# Reading an arginine-rich helical site: a minibinder against a DinB-like domain-containing protein

An arginine stands at the heart of this site, with two more close by on the same helix. Together they give the target a strongly positive patch, set among greasy and aromatic side chains. The target is a DinB-like domain-containing protein from an unclassified Chloroflexota bacterium, and the binder is a minibinder of 86 residues.

Target sequence: MTVSDRAAALADEFQERFATLDRLLQPLTTAQWALPCSGEGWPVGYVAHHIGQGIVRPRGWIEQVLVGEEPFAFDWEVTHELNRRRSARLGLPPRDETLRFLKVTAEHFGALVRSLSDEQLDRIGFAQRDARRDVAWVVKLVMRHIDEHRAGILGAIAGGGQRGGH

Starting binder sequence: MKRGRRVSREELEEIQRKIRRLKAIMKRDGRLSPAEIEEAKELYLILTRAPNRNEVDIQDAIFDLLLFAILGGDEGLAVAFSDGLR

Folding the sequences together gives this model.
Amino acid sequence: MTVSDRAAALADEFQERFATLDRLLQPLTTAQWALPCSGEGWPVGYVAHHIGQGIVRPRGWIEQVLVGEEPFAFDWEVTHELNRRRSARLGLPPRDETLRFLKVTAEHFGALVRSLSDEQLDRIGFAQRDARRDVAWVVKLVMRHIDEHRAGILGAIAGGGQRGGH
Amino acid sequence: MKRGRRVSREELEEIQRKIRRLKAIMKRDGRLSPAEIEEAKELYLILTRAPNRNEVDIQDAIFDLLLFAILGGDEGLAVAFSDGLR
Repeated sequence: MTVSDRAAALADEFQERFATLDRLLQPLTTAQWALPCSGEGWPVGYVAHHIGQGIVRPRGWIEQVLVGEEPFAFDWEVTHELNRRRSARLGLPPRDETLRFLKVTAEHFGALVRSLSDEQLDRIGFAQRDARRDVAWVVKLVMRHIDEHRAGILGAIAGGGQRGGH
Repeated sequence: MKRGRRVSREELEEIQRKIRRLKAIMKRDGRLSPAEIEEAKELYLILTRAPNRNEVDIQDAIFDLLLFAILGGDEGLAVAFSDGLR
């Protein structure tokens, strides 16, 4: 079996990003889990769950392209409605359940990425308006999404959920 | 390479009922049978291969099923979804 050096490097990079997130989340108290993040106003715990959602959905986009489906047609209106439904439905998800969700989801994604060939990384896996992006770009999008929301969680925890609110 | 069929509103409602039944079985029994695991995998493939899979209601159902598969407590189902569905 031939292993892609590009795929291995992307998988390693993703796993390092997830490990950094996991180290942030593991020691959080119940009070910290409930603190609001400044972006959408979601509690830290929901933002953590949302990071996992942002791994699960792009995994599906990649898997579908691998079996010959058209690239995922990303739409902000659909994505905003999904986010609205999930935040309303889930509220503040249980801490231990969310950590298990994140861990399993990250393991699945890392394994998928590591399995990709150079050709598969170069397939177009994402479409938005006129933009077309390959599978490698989608993997990097997942990592950027983790980084963005991790920074939001850090801000909430450092500020006690409010700027200057100590 | 296998393309799916469009999922109608009525078909989606039936799929959602089947997902709820699988959740109820898991809650009742603490596990799913091999046939029930295969049913969950087939529902996932029907939804994800559909030409209209990008519709919000279908994306919502896909995510609900994935959450159940990952968080529902059945290790065989979680393994089946972790090894890829193909």

The central arginine is the target's R86, and its neighbours are R85 and R89. In the starting model, the binder's D60 forms salt bridges with all three, while its F63 lies against R86, Q53 and V56. Further along the binder's helix 3, L67 and I70 reach the target's F101.

Each variant below is compared with the baseline, the best design so far. Every structure is modelled, and every effect on binding comes from a computed interface score, not an experiment.

## Helix 4, facing R59 and H108

Consider A78Y, on the binder's helix 4. The A78Y variant is predicted to gain affinity for the target. In the baseline, A78 only grazes the target's H108. Y78 packs against both R59 and H108 and hydrogen-bonds to each. A likely reason is that tyrosine brings an aromatic ring and a hydroxyl where alanine offers little of either. A78Y joins the baseline.

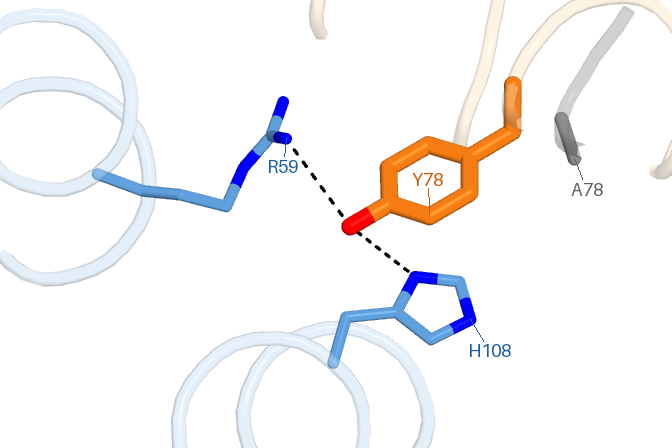
A78Y on the binder, with the target's R59 and H108; the old side chain is gray, the new one orange and the target's residues blue. Dashes in these pictures mark polar contacts in a single prediction; the discussion ignores those that don't recur across predictions.

## The arginine patch and the neighbouring turns of helix 3

The next mutation is D60E, which keeps the negative charge but lengthens the side chain. D60E against the baseline, on predicted binding: advantage to the baseline. D60 has salt bridges with the target's R85, R86 and R89, whereas E60 keeps only the one with R86. The backbone hydrogen bond from position 60 to R86 also goes. The loss of charge pairing probably matters here. The baseline keeps D60.

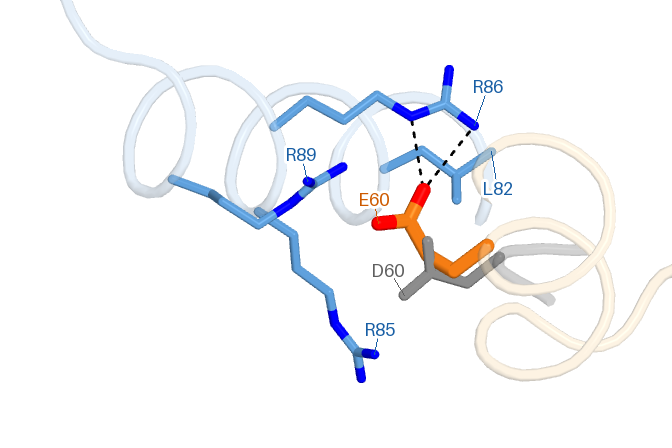
D60E on the binder, with the target's L82, R85, R86 and R89.

Three mutations now come together: R53H + L66W + I70V. With them, predicted binding comes out stronger than for the baseline. In the loop before helix 3, R53 gives up its salt bridge with the target's E69, and H53 simply rests against Q64. On helix 3, L66 touches V56, while W66 meets F101 and H108 and hydrogen-bonds to T105. V70 keeps I70's contact with V104, loses those with V56 and F101, and gains a backbone hydrogen bond to R100. The broad ring of W66 may help, but the binder also shifts on the target, and nothing here separates the three contributions. All three enter the baseline.

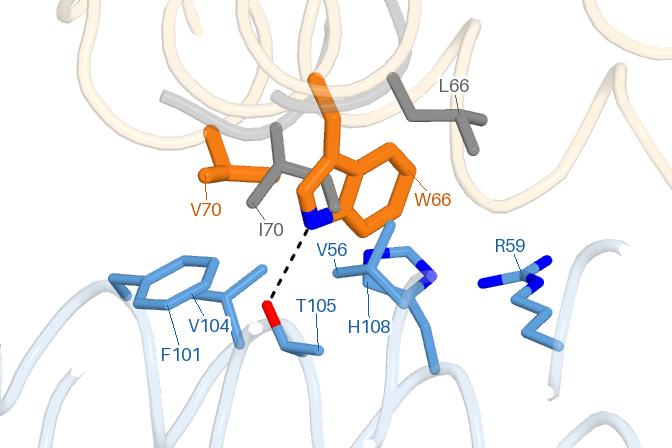
L66W and I70V on the binder, with the target's V56, R59, F101, V104, T105 and H108.

## Around F101

L67T changes a helix 3 residue that faces the target's F101. The modelled interface after L67T is plausibly less stable. L67 packs against F101, but T67 hardly reaches it. Threonine is smaller and more polar than leucine, which probably makes it a poorer partner for an aromatic ring. L67 stays in the baseline.

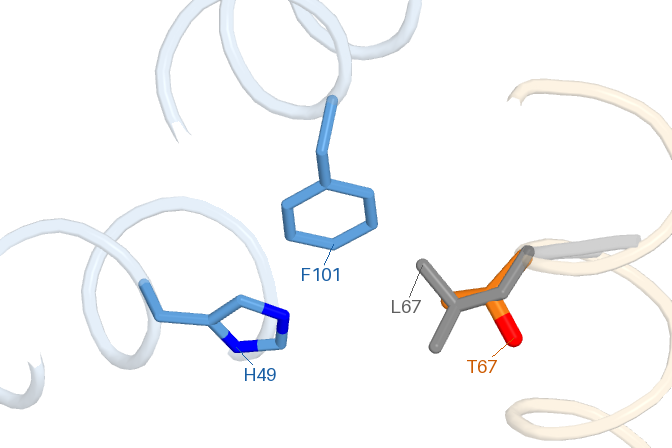
L67T on the binder, with the target's H49 and F101.

The next variant combines N54F + F63Y + S82G. This triple substitution is predicted to reduce affinity for the target by a large margin. N54 sits against F72 in the baseline, and F54 finds no lasting partner. F63 touches H49, Q53, R86 and F101, while Y63 meets R57 and L82 instead. S82 loses its contact with H108 on becoming glycine. The binder settles in a different pose, so the blame cannot be assigned to any one mutation. None is kept.

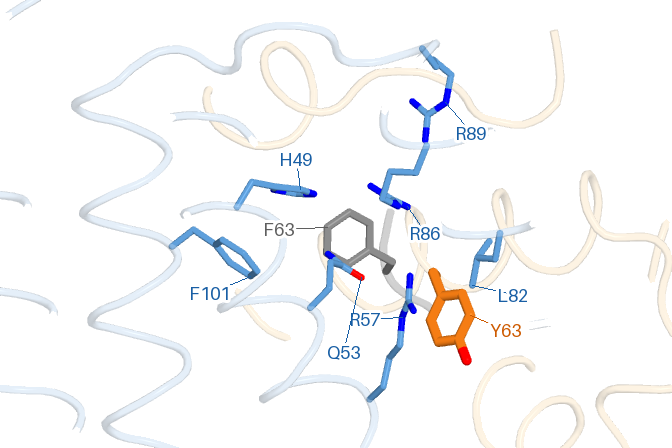
F63Y on the binder, with the target's H49, Q53, R57, L82, R86, R89 and F101.

K2V lies far from this region, in the binder's N-terminal loop. The K2V variant is predicted to keep the affinity of the baseline. Both K2 and V2 make only marginal contact with the target's V67, so a change of charge and size there probably has little to act on. The baseline retains K2.

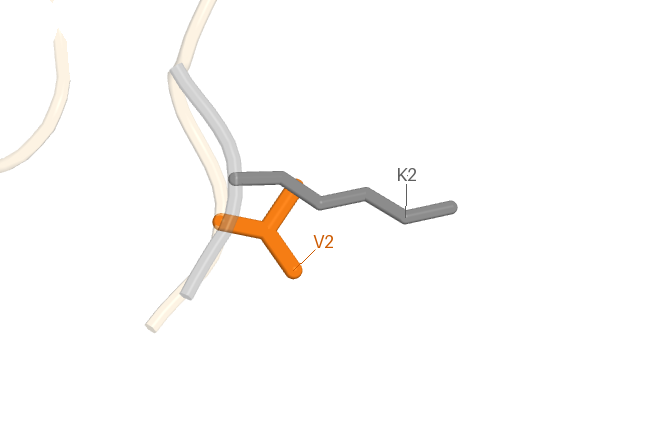
K2V on the binder, with no target residue close enough to be drawn.

## The arginine patch again

D60W replaces the acid with a large aromatic. D60W against the baseline, on predicted binding: a large advantage to the baseline. D60 now has salt bridges with the target's R85 and R86. W60 lies against R85, R86 and R89 but cannot pair with their charges, which is the likely cost. The neighbouring Q59 also loses its backbone hydrogen bond to R86. D60 remains.

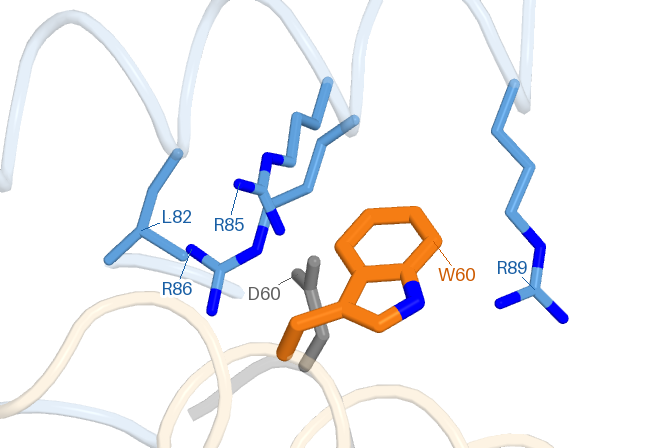
D60W on the binder, with the target's L82, R85, R86 and R89.

D60H tests a smaller ring at the same place. With D60H, predicted binding comes out much weaker than for the baseline. The salt bridges with R85 and R86 disappear, and H60 rests on the target's L82. Histidine carries no negative charge to offer the arginines, which plausibly explains much of the loss, although the binder also shifts and W66 trades F101 for R59. The baseline is unchanged.

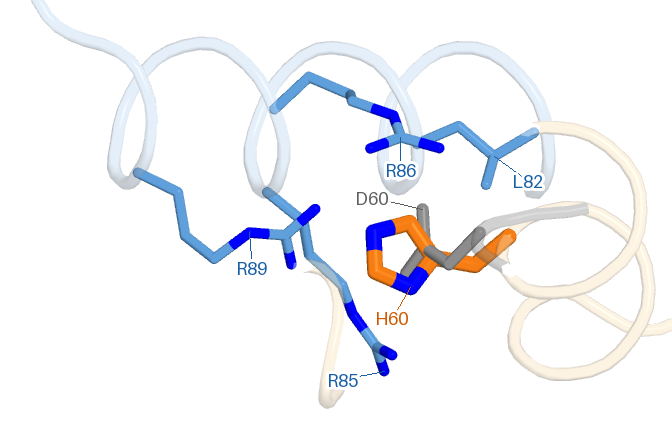
D60H on the binder, with the target's L82, R85, R86 and R89.

## Helix 3, from V56 to L71

T48I + V56I + L67F spans helix 2 and helix 3. The modelled interface after these mutations is plausibly far less stable. T48's backbone hydrogen bond to the target's Q64 gives way to packing of I48 on E63. I56 keeps V78, E81 and R85 but loses L82, while F67 still packs on F101. Elsewhere, W66 loses its hydrogen bond to T105. The added bulk may be what shifts the binder, but the three effects cannot be separated. The baseline keeps T48, V56 and L67.

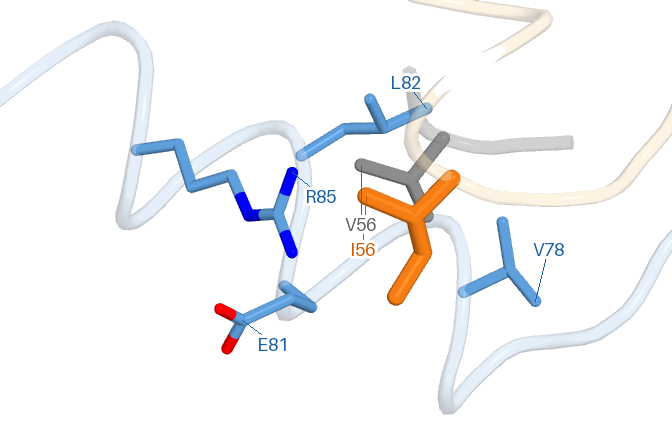
V56I on the binder, with the target's V78, E81, L82 and R85.

F63M swaps an aromatic ring for a flexible chain. The F63M substitution is predicted to reduce affinity for the target. F63 packs on H49, Q53, R86 and F101. M63 holds on to Q53 and R86 and adds V56 and R57, but loses H49 and F101. Losing the flat ring between those two aromatic residues is a plausible reason. F63 stays.

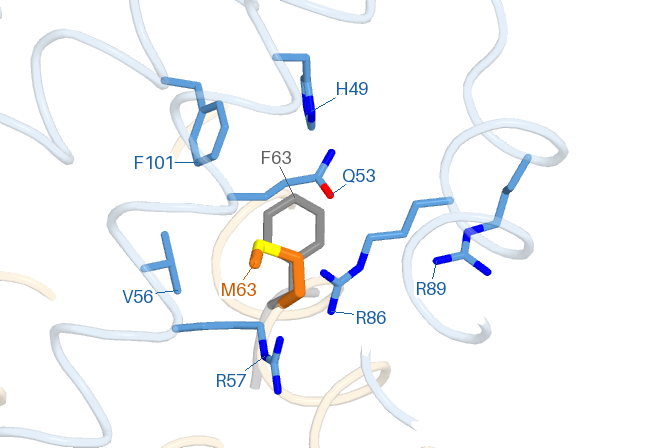
F63M on the binder, with the target's H49, Q53, V56, R57, R86, R89 and F101.

V70W puts a much larger side chain one turn beyond W66. The V70W variant is predicted to lose a great deal of affinity for the target. V70 packs on V104 and has a backbone hydrogen bond to R100; W70 has neither and packs on H108. Tryptophan is probably too big for this spot, since the binder shifts and contacts elsewhere are lost as well. The baseline keeps V70.

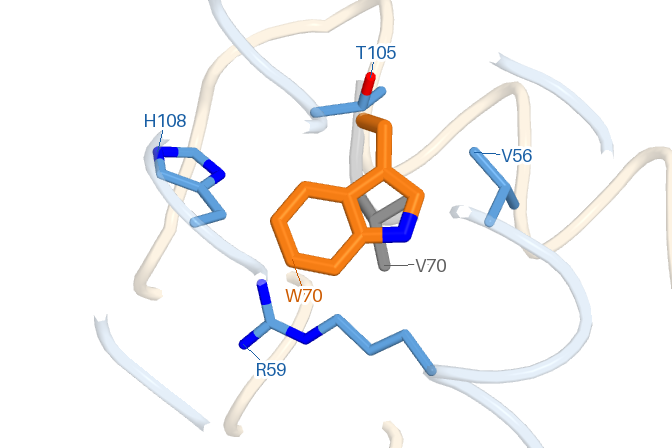
V70W on the binder, with the target's V56, R59, T105 and H108.

L71H introduces a polar ring next door. L71H against the baseline, on predicted binding: a tie. L71 packs on E97, R100 and F101, and H71 keeps E97 and F101. Histidine's ring can still lie against those two, which may be why little changes. The baseline retains L71.

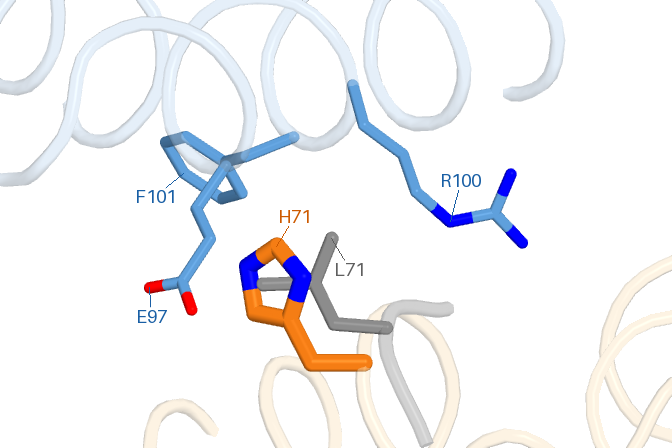
L71H on the binder, with the target's E97, R100 and F101.

## The Q64 edge, the arginines and the loop before helix 3

T48F adds an aromatic ring on helix 2. With T48F, predicted binding comes out weaker than for the baseline. T48 offers the target's Q64 a backbone hydrogen bond. F48 keeps it and also packs on G60, E63 and Q64, so the local contacts do not explain the result. The loss may lie elsewhere, as Q59 gives up its contacts with R57 and R86. T48 stays.

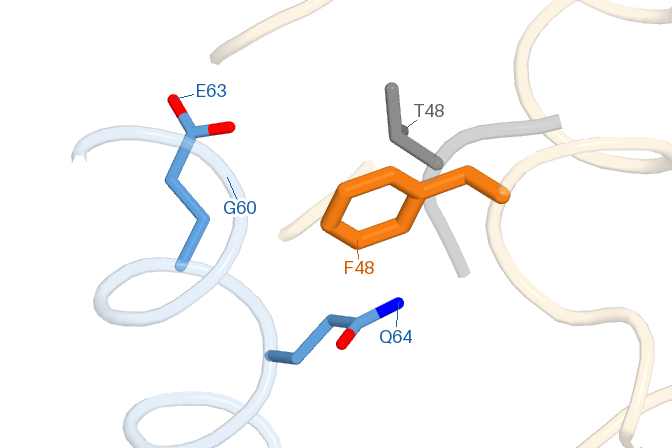
T48F on the binder, with the target's G60, E63 and Q64.

D60E returns, this time on a baseline that carries Y78, H53, W66 and V70. The modelled interface after D60E is plausibly more stable. D60 has salt bridges with R85 and R86; E60 has them with R86 and R89, and also packs on L82 and R86. The longer acid probably suits the binder's present placement better than the earlier one. E60 enters the baseline.

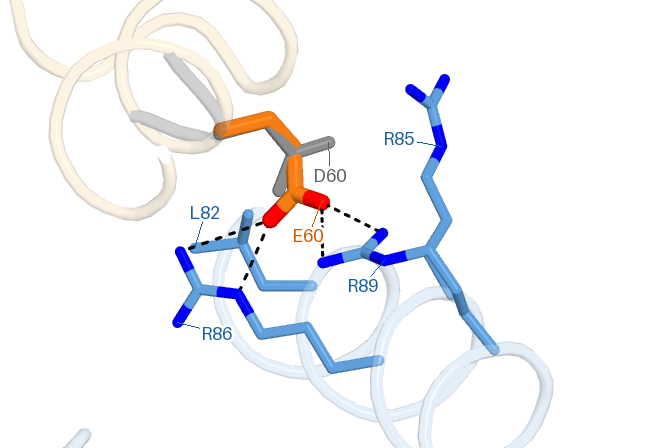
D60E on the binder, with the target's L82, R85, R86 and R89.

L45A + H53R + V70A is another triple. This substitution is predicted to reduce affinity for the target by a large margin. Position 45 has no steady target contact before or after. R53 gains a hydrogen bond to Q64 and a salt bridge with E69, but loses F72. A70 still packs on V104 but lacks the backbone hydrogen bond to R100. Smaller side chains at 45 and 70 may weaken the packing, though no single mutation can be blamed. The baseline holds.

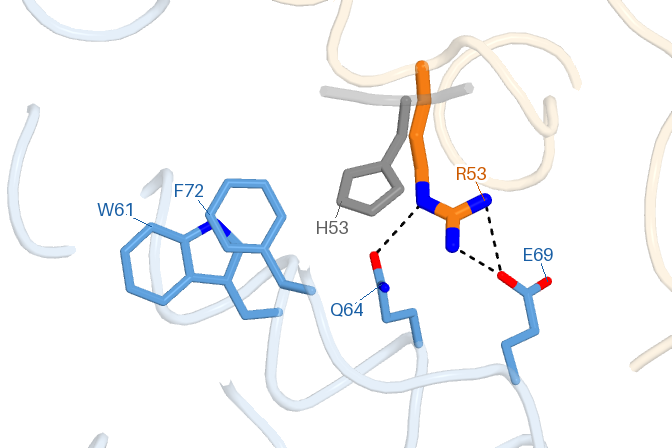
H53R on the binder, with the target's W61, Q64, E69 and F72.

E55P alters the loop leading into helix 3. The E55P variant is predicted to lose affinity for the target. Neither E55 nor P55 touches the target, so any effect must be indirect. Proline is rigid and may disturb the neighbours: H53 loses F72, and N54 loses its hydrogen bond to R57. E55 is kept.

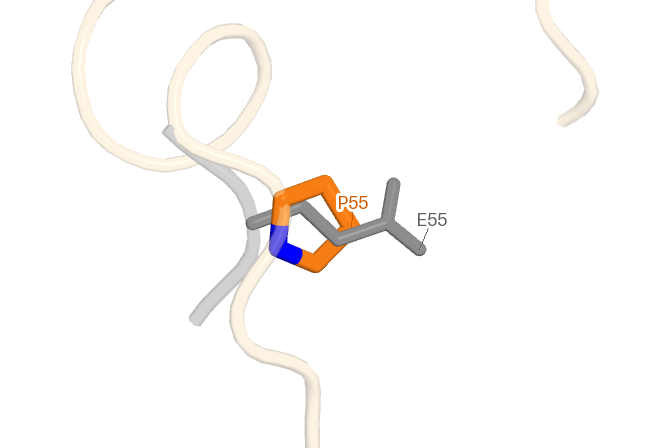
E55P on the binder, with no target residue close enough to be drawn.

The overall best design is therefore the baseline with A78Y, R53H, L66W, I70V and D60E, predicted to bind far better than the start.

Final binder sequence: MKRGRRVSREELEEIQRKIRRLKAIMKRDGRLSPAEIEEAKELYLILTRAPNHNEVDIQEAIFDLWLFAVLGGDEGLYVAFSDGLR

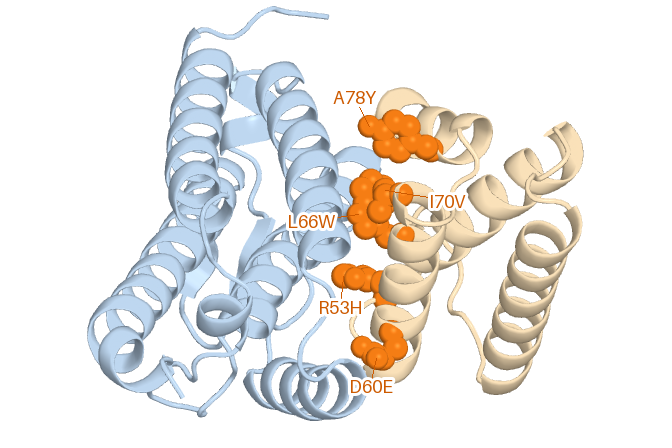
The whole final complex, with the target pale blue, the binder pale orange and the side chains that differ from the start as orange spheres.

## What this target wants from a binder

The predictions favor an acid at position 60, facing the target's arginines. Tryptophan and histidine both fare far worse there, while the choice between aspartate and glutamate depends on the rest of the design. Position 63 favors phenylalanine: methionine alone is worse, and tyrosine appears only within a failing triple.

Near F101 and V104, position 67 favors leucine over threonine, and position 70 favors a modest greasy side chain, with tryptophan clearly too much. Tryptophan at 66 makes broad contacts in the final model, but its benefit is never isolated. Tyrosine at 78 helps on its own, although in the final model it packs on V104 rather than on R59 and H108.

Some positions matter less or remain open. Position 71 tolerates histidine, and position 2 seems indifferent. Whether histidine or arginine is better at 53 is unresolved, because both changes came in company. The things to avoid are losing the negative charge at 60, adding bulk at 48 or 70, and placing proline at 55, where even a residue that never touches the target appears to matter.